# Molecular recognition of a Rhodospirillales thioesterase by a minibinder

The target was a thioesterase from Rhodospirillales.

Target sequence: MTGTPDLTSPDLYRFWWEERVRFNDLDALGHVNNNALGVFFEQARIALLHGAGGFRKDDPWTVVLARSLIEFKAELLYPNTVRVGARALRVGTSSITLGCAIFLGDRCIATQEAVSVIVDKAAHRPTPIPEPLRAKLLEA

Starting binder sequence: GFTLADYQEVRSVYKAAAPYLTPRQLDQLDALIAEYFTPANQGGADEATKASFRRRQDDFLRRALSQ

The two are predicted to dock like this:
């Protein structure tokens, strides 16, 4: 039927990253700034990729965000602690599509679909995903 | 319960002080503010609670900014 998983389901995720809503994340009206949610997503993606063997000092490659789609589902208030689920949805030759969602308890606050590309540092070009990284991402 | 005016007062003090605080001091100030904004306070924080918060915030900032 459809190949697109439901990003709002907590059952989609095995990897979880905790984030605390800080007072500085609030705008003048007391709402959590949408940019703060973007940072929560970014931290979760970095943590997932690092746990899979990416972002090491001596790696000849790096990971560059190429596309991000964020959907806002519910308002998040201060103070709160949230958890960010993240998983690989697709692993291509040089690209990784990650699905992410922010939850307060079981309530989905926002989702992200993010496409990242593995780039050779020296050549500044897409390069095939290292096999150890690919294997770890497919396990997630 | 918790009014926009109350929030903006706390925010104004926070933003004025923040450039002069270390990251650890910012975390400490955040924790103090978070205690004030807990669900127990949001629906009925009385004037005694607000006064206690203002005093604790002032005491914290006085110590932090005198360094």
């Amino acid at each position: 039927m459809t190949g697109t998983p439901d990003l709002t389901s907590p059952d989609l995720y095995r990897f979880w990253w905790e984030e605390r809503v800080r007072f500085n994340d609030l705008d003048a009206l007391g709402h959590v700034n949408n940019n703060a949610l973007g940072v929560f997503f970014e931290q979760a993606r970095i943590a997932l990729l690092h746990g899979a063997g990416g972002f090491r000092k001596d790696d000849p490659w790096t990971v560059v965000l190429a596309r991000s789609l964020i959907e806002f589902k519910a308002e998040l208030l201060y103070p709160n602690t949230v958890r960010v689920g993240a998983r690989a949805l697709r692993v291509g030759t040089s690209s990784i599509t990650l699905g992410c969602a922010i939850f307060l308890g079981d309530r989905c606050i926002a989702t992200q679909e993010a496409v990242s590309v593995i780039v050779d540092k020296a050549a500044h070009r897409p390069t095939p995903i290292p096999e150890p990284l690919r294997a770890k991402l497919l396990e997630a | 319960g918790f009014t926009l005016a109350d929030y903006q007062e706390v925010r104004s003090v926070y933003k004025a002080a923040a450039p002069y605080l270390t990251p650890r001091q910012l975390d400490q100030l955040d924790a103090l503010i978070a205690e004030y904004f807990t669900p127990a306070n949001q629906g009925g924080a009385d004037e005694a609670t607000k006064a206690s918060f203002r005093r604790r915030q002032d005491d914290f900032l006085r110590r932090a900014l005198s360094q």

Every structure described here, and every gain, loss or neutral effect, was computed rather than measured.

## Helix 3 of the binder

The first design changed binder glutamine 57 to arginine. Gln57, in helix 3, had no persistent contact with the target. The predicted effect was positive, and this design became the baseline. Arg57 made no lasting contact either, although binder Asp27 gained a salt bridge to target Arg22. Any benefit was presumably indirect, perhaps through the binder's charge or helix stability.

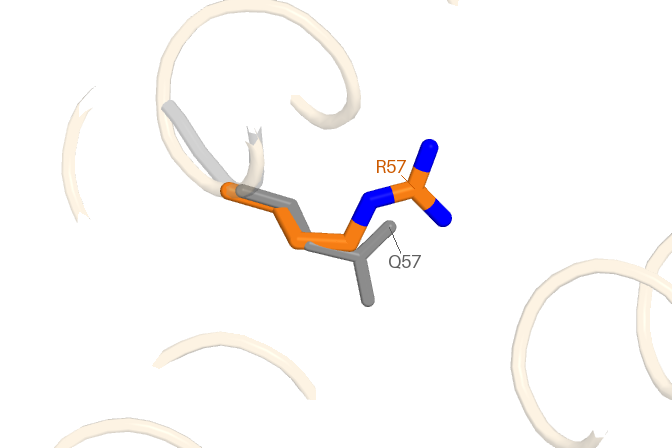
Binder glutamine 57 to arginine, with the old side chain gray and the new one orange; target residues, blue in the close-ups, are too distant to appear here. These views use one predicted model apiece and draw its polar contacts as dashes; the discussion ignores those that don't recur across predictions.

## The surface around target Phe23

In helix 2, binder isoleucine 33 was changed to phenylalanine. Ile33 had rested against target Phe23 and Tyr78. The edit was computed to be strongly unfavorable. Phe33 touched only Phe23, binder Val10 lost its contact with that ring, and binder Asp30 lost its salt bridge to target Arg20. New contacts from binder Arg11 to target Asp27 did not compensate. The rigid ring probably fitted poorly in a space suited to isoleucine.

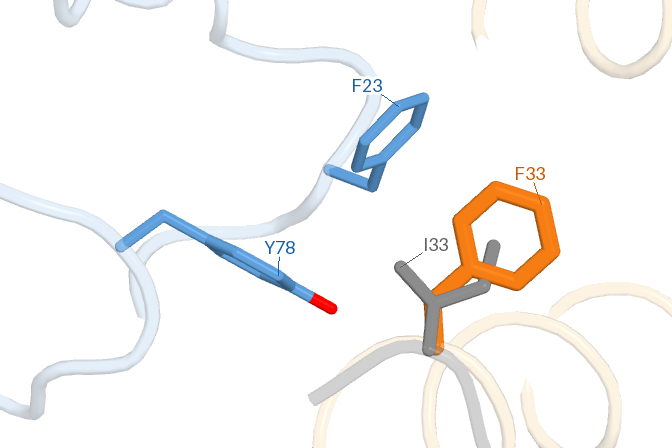
Binder isoleucine 33 to phenylalanine, with target Phe23 and Tyr78.

Another helix 2 edit took binder aspartate 27 to phenylalanine. In the baseline, Asp27 formed salt bridges with target Arg20 and Arg22. The predicted effect was neutral, and the edit was not kept. Phe27 lay against Arg20, as aromatic rings often do with arginine. Either this packing made up for the lost charge pairs, or they had contributed little.

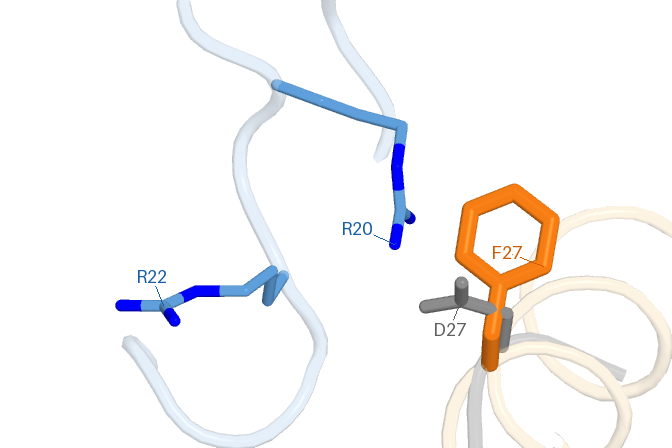
Binder aspartate 27 to phenylalanine, with target Arg20 and Arg22.

Binder tyrosine 14, which packed from helix 1 against target Phe23 and Asn24, was changed to histidine. This was computed to be unfavorable relative to the baseline. His14 reached the same residues, so the contacts alone did not explain the decline. Its smaller, more polar ring may have covered Phe23 less well.

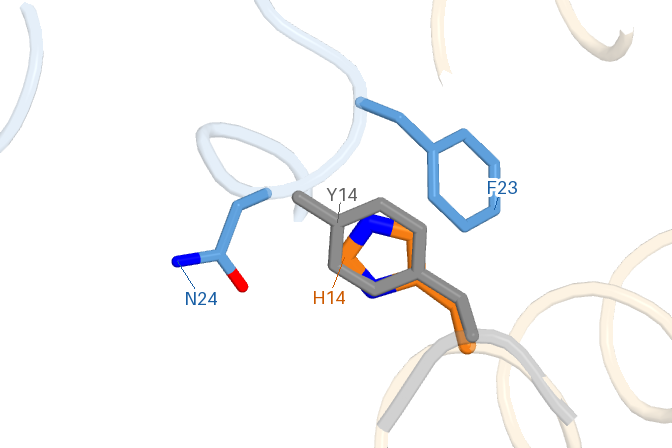
Binder tyrosine 14 to histidine, with target Phe23 and Asn24.

One turn earlier in that helix, binder arginine 11 was changed to histidine. Arg11 had lain against target Phe23 and Ala28. Here the predicted effect was strongly negative. His11 kept those partners and also touched target Asp27, but binder Gln8 lost its hydrogen bond to the backbone of Ala28. A short ring may have been unable to follow the surface as the long, flexible arginine did.

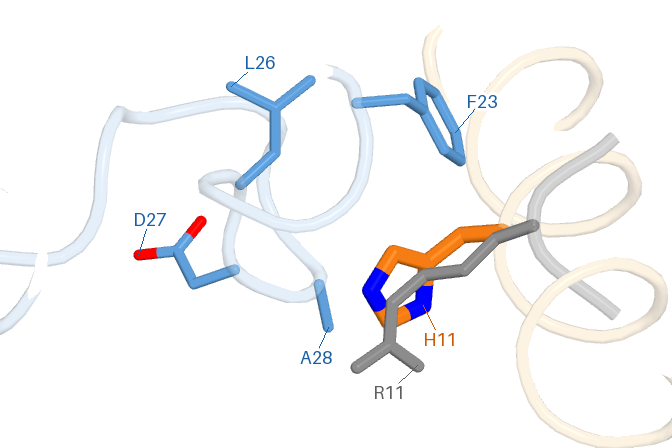
Binder arginine 11 to histidine, with target Phe23, Leu26, Asp27 and Ala28.

The next design changed binder phenylalanine 37 to alanine, removing a helix 2 ring that touched target Phe23 and Tyr78. The computed result was about level with the baseline, which stayed in place. Ala37 contacted only Tyr78, and binder Asp27 and Asp30 both lost their salt bridges to target Arg20. Apparently neither the ring nor those bridges were essential in this setting.

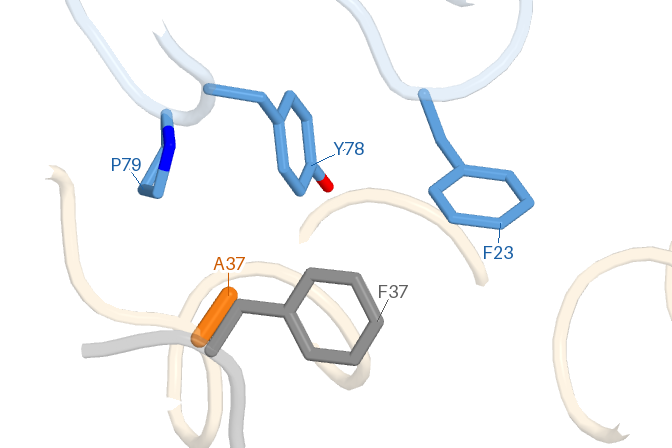
Binder phenylalanine 37 to alanine, with target Phe23, Tyr78 and Pro79.

Binder isoleucine 33, in contact with target Phe23 and Tyr78, was then changed to threonine. The predicted effect was negative by a wide margin. Thr33 retained Phe23 but lost Tyr78. Binder Leu4 also parted from target Leu29, and binder Asp30 lost its bridge to target Arg20, while binder Lys15 gained a hydrogen bond to target Asn24. Threonine branches like isoleucine, but was probably too short and polar to join the aromatic rings.

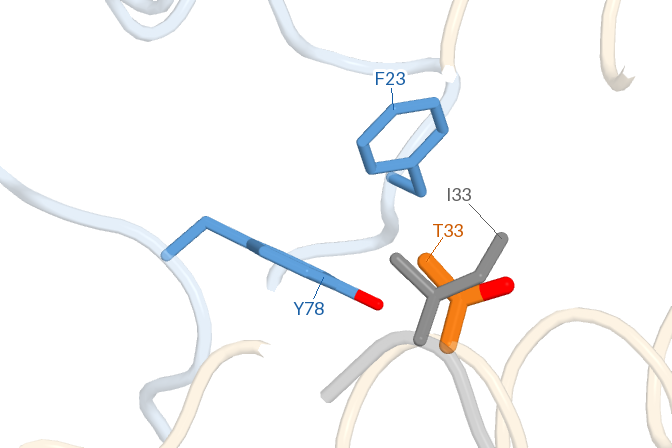
Binder isoleucine 33 to threonine, with target Phe23 and Tyr78.

A further design changed binder isoleucine 33 to alanine, leaving a methyl group where the side chain had met target Phe23 and Tyr78. This was computed to be highly unfavorable, and the binder could not be placed reliably on the target. Taken with the phenylalanine and threonine results, it suggested that the site needed a nonpolar side chain of closely matched size and shape.

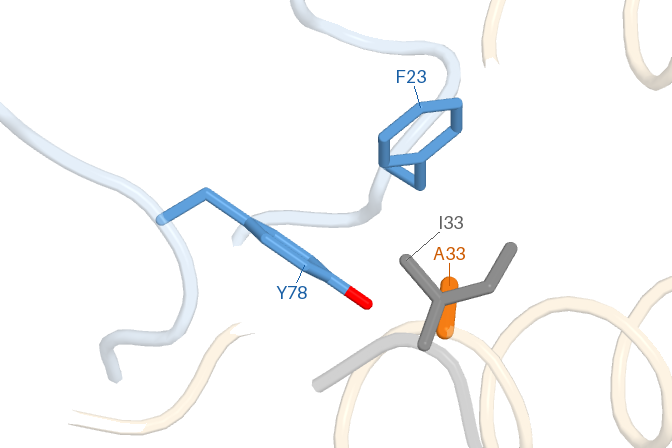
Binder isoleucine 33 to alanine, with target Phe23 and Tyr78.

Back in helix 1, binder arginine 11 was changed to isoleucine at its contact with target Phe23 and Ala28. A large negative effect was predicted, and no dependable bound arrangement emerged. Since neither histidine nor isoleucine could stand in for it, arginine probably supplied more than packing surface. Its reach, or its positive charge near target Asp27, may have mattered.

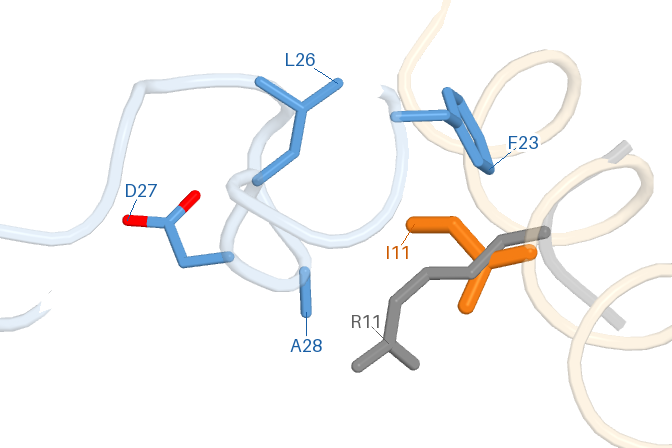
Binder arginine 11 to isoleucine, with target Phe23, Leu26, Asp27 and Ala28.

## Helix 2 beside target Arg20 and Tyr78

Binder alanine 34 was changed to methionine. Ala34 had packed against target Pro79, with its backbone hydrogen-bonded to target Tyr78. The design was computed to be far less favorable than the baseline. Met34 touched target Arg20, Tyr78 and Pro79, but the backbone hydrogen bond disappeared, as did the bridge from binder Asp27 to Arg20. The added bulk probably hindered the helix's close approach to the Tyr78 loop.

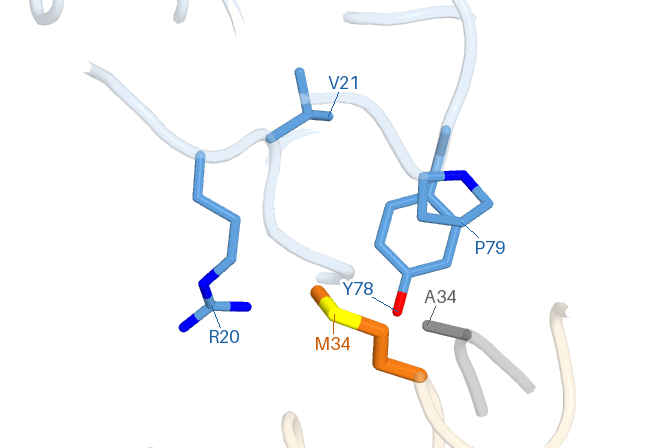
Binder alanine 34 to methionine, with target Arg20, Val21, Tyr78 and Pro79.

The following edit was binder aspartate 30 to asparagine. Asp30 formed a salt bridge with target Arg20 and a hydrogen bond to the backbone of target Phe23. It also lay against target Tyr78, hydrogen-bonding to it through both side chain and backbone. The predicted effect was sharply negative, and the binder's position became uncertain. Asparagine has nearly the same shape, but drops the charge and turns an acceptor into a donor. Because the Arg20 bridge had vanished at little cost in the Ala37 design, the carboxylate's hydrogen bonds were probably an important part of the loss.

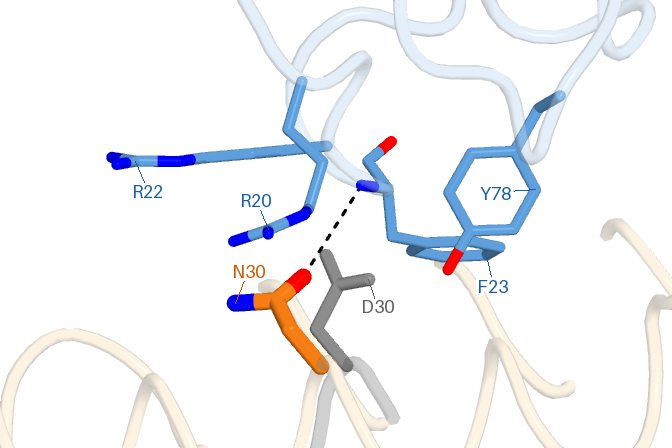
Binder aspartate 30 to asparagine, with target Arg20, Arg22, Phe23 and Tyr78.

## The Leu29 and Tyr78 sides of the interface

Near the start of helix 1, binder leucine 4 was changed to methionine. Leu4 had leaned on target Leu29. The effect was computed to be neutral, and leucine was retained. Met4 preserved the contact, although binder Tyr7 no longer touched Leu29. Either nonpolar side chain seemed able to cover this patch.

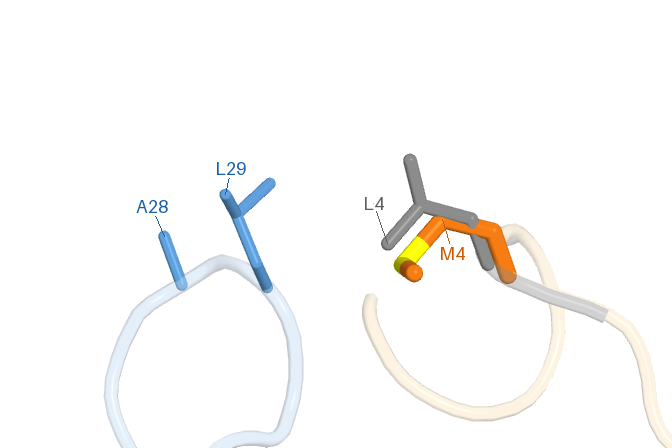
Binder leucine 4 to methionine, with target Ala28 and Leu29.

In helix 2, binder proline 39 was changed to lysine. Pro39 had no regular partner on the target. The edit was computed to be favorable, and this design, which also carried Arg57, became the baseline. Lys39 likewise formed no stable contact, and the bridge from binder Asp27 to target Arg22 was lost. The contacts did not account for the gain. Proline cannot donate a backbone hydrogen bond, so replacing it may have steadied this part of the helix.

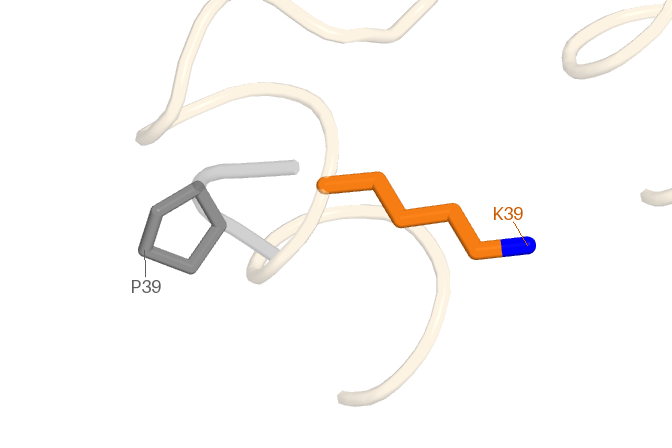
Binder proline 39 to lysine, with no target residue near enough to be drawn.

Further along helix 2, binder asparagine 41 was changed to glutamine. In the new baseline, Asn41 hydrogen-bonded to the backbone of target Tyr78. The predicted effect was negligible, and the edit was not carried forward. Gln41 made the same bond, suggesting that the site had room for an amide of either length.

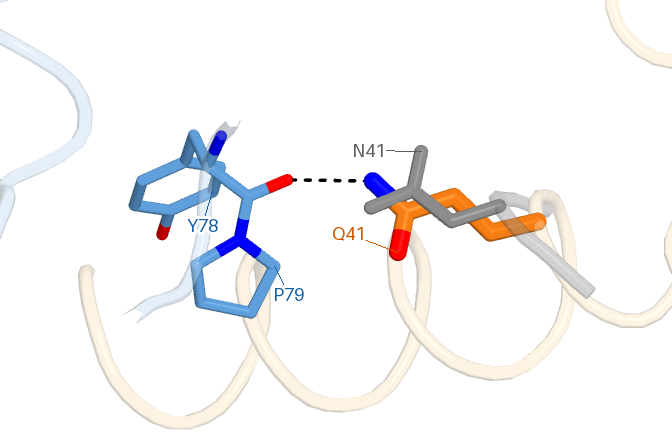
Binder asparagine 41 to glutamine, with target Tyr78 and Pro79.

Next came binder alanine 34 to glutamate. Ala34 now touched both target Tyr78 and Pro79 and still bonded to Tyr78 through its backbone. Against the baseline, the predicted effect was negative. Glu34 kept Pro79 and formed a salt bridge with target Arg20, while binder Arg11 gained a contact with target Asp27. However, position 34 lost its hold on Tyr78, binder Asp27 lost its bridge to Arg20, and binder Asp30 lost both its hydrogen bond to the Phe23 backbone and its own backbone bond to Tyr78. As with methionine, a longer side chain appeared to disturb a close fit, and the new charge pair did not offset this.

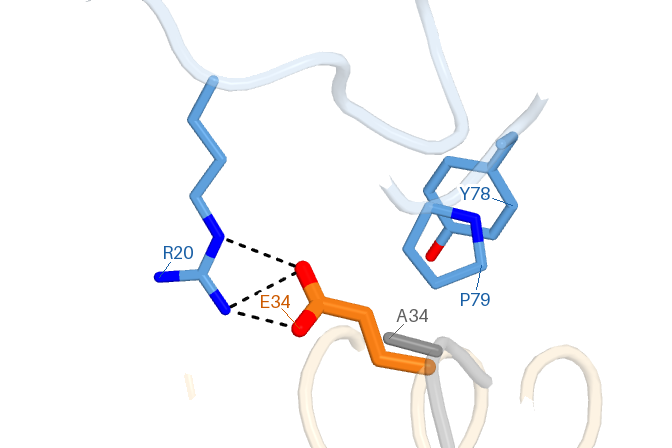
Binder alanine 34 to glutamate, with target Arg20, Tyr78 and Pro79.

Binder leucine 4 to methionine was tried again, now alongside Lys39, with Leu4 still resting on target Leu29. The computed effect was once more neutral, leaving the baseline unchanged. Met4 maintained the contact, while binder Tyr7 lost Leu29 and binder Asp27 lost its bridge to target Arg20. This reinforced the impression that those contacts were dispensable.

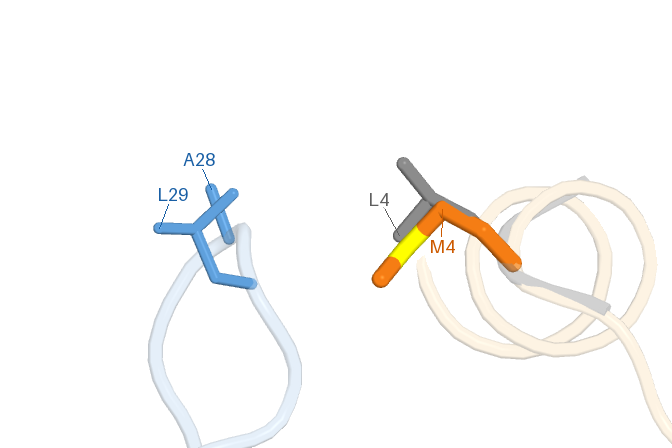
Binder leucine 4 to methionine in the Lys39 baseline, with target Ala28 and Leu29.

## The interface as a whole

The best design combined glutamine 57 to arginine with proline 39 to lysine. It was computed to be far more favorable than the starting binder and had a confidently predicted interface, although neither new side chain held a steady contact with the target.

Final binder sequence: GFTLADYQEVRSVYKAAAPYLTPRQLDQLDALIAEYFTKANQGGADEATKASFRRRRDDFLRRALSQ

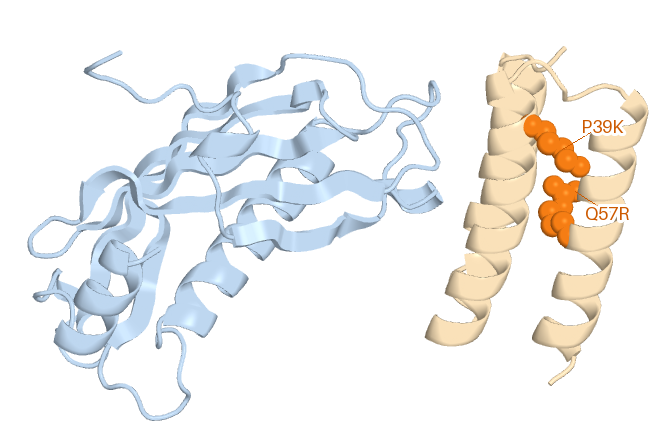
The final complex, with the target pale blue, the binder pale orange and the side chains that differ from the start shown as orange spheres.

The predictions favored a binder fitted closely around target Phe23 and Tyr78. On helix 2, they called for a medium-sized nonpolar isoleucine at position 33, an aspartate carboxylate at 30 to accept hydrogen bonds, and a small alanine at 34. On helix 1, they preferred the long, positive arginine at 11 and the large tyrosine ring at 14. Binder Tyr7, Gln8 and Val10 also met the target from Phe23 through Gly30, but were never edited, so their requirements remained unknown.

There was more latitude at binder position 4 (leucine or methionine), 27 (aspartate or phenylalanine), 37 (phenylalanine or alanine) and 41 (asparagine or glutamine). The predictions argued against resizing Ile33, neutralizing Asp30, enlarging Ala34 or shortening Arg11 or Tyr14, even when an edit brought new contacts. They favored preserving that core and placing arginine at 57 and lysine at 39, outside the contact surface.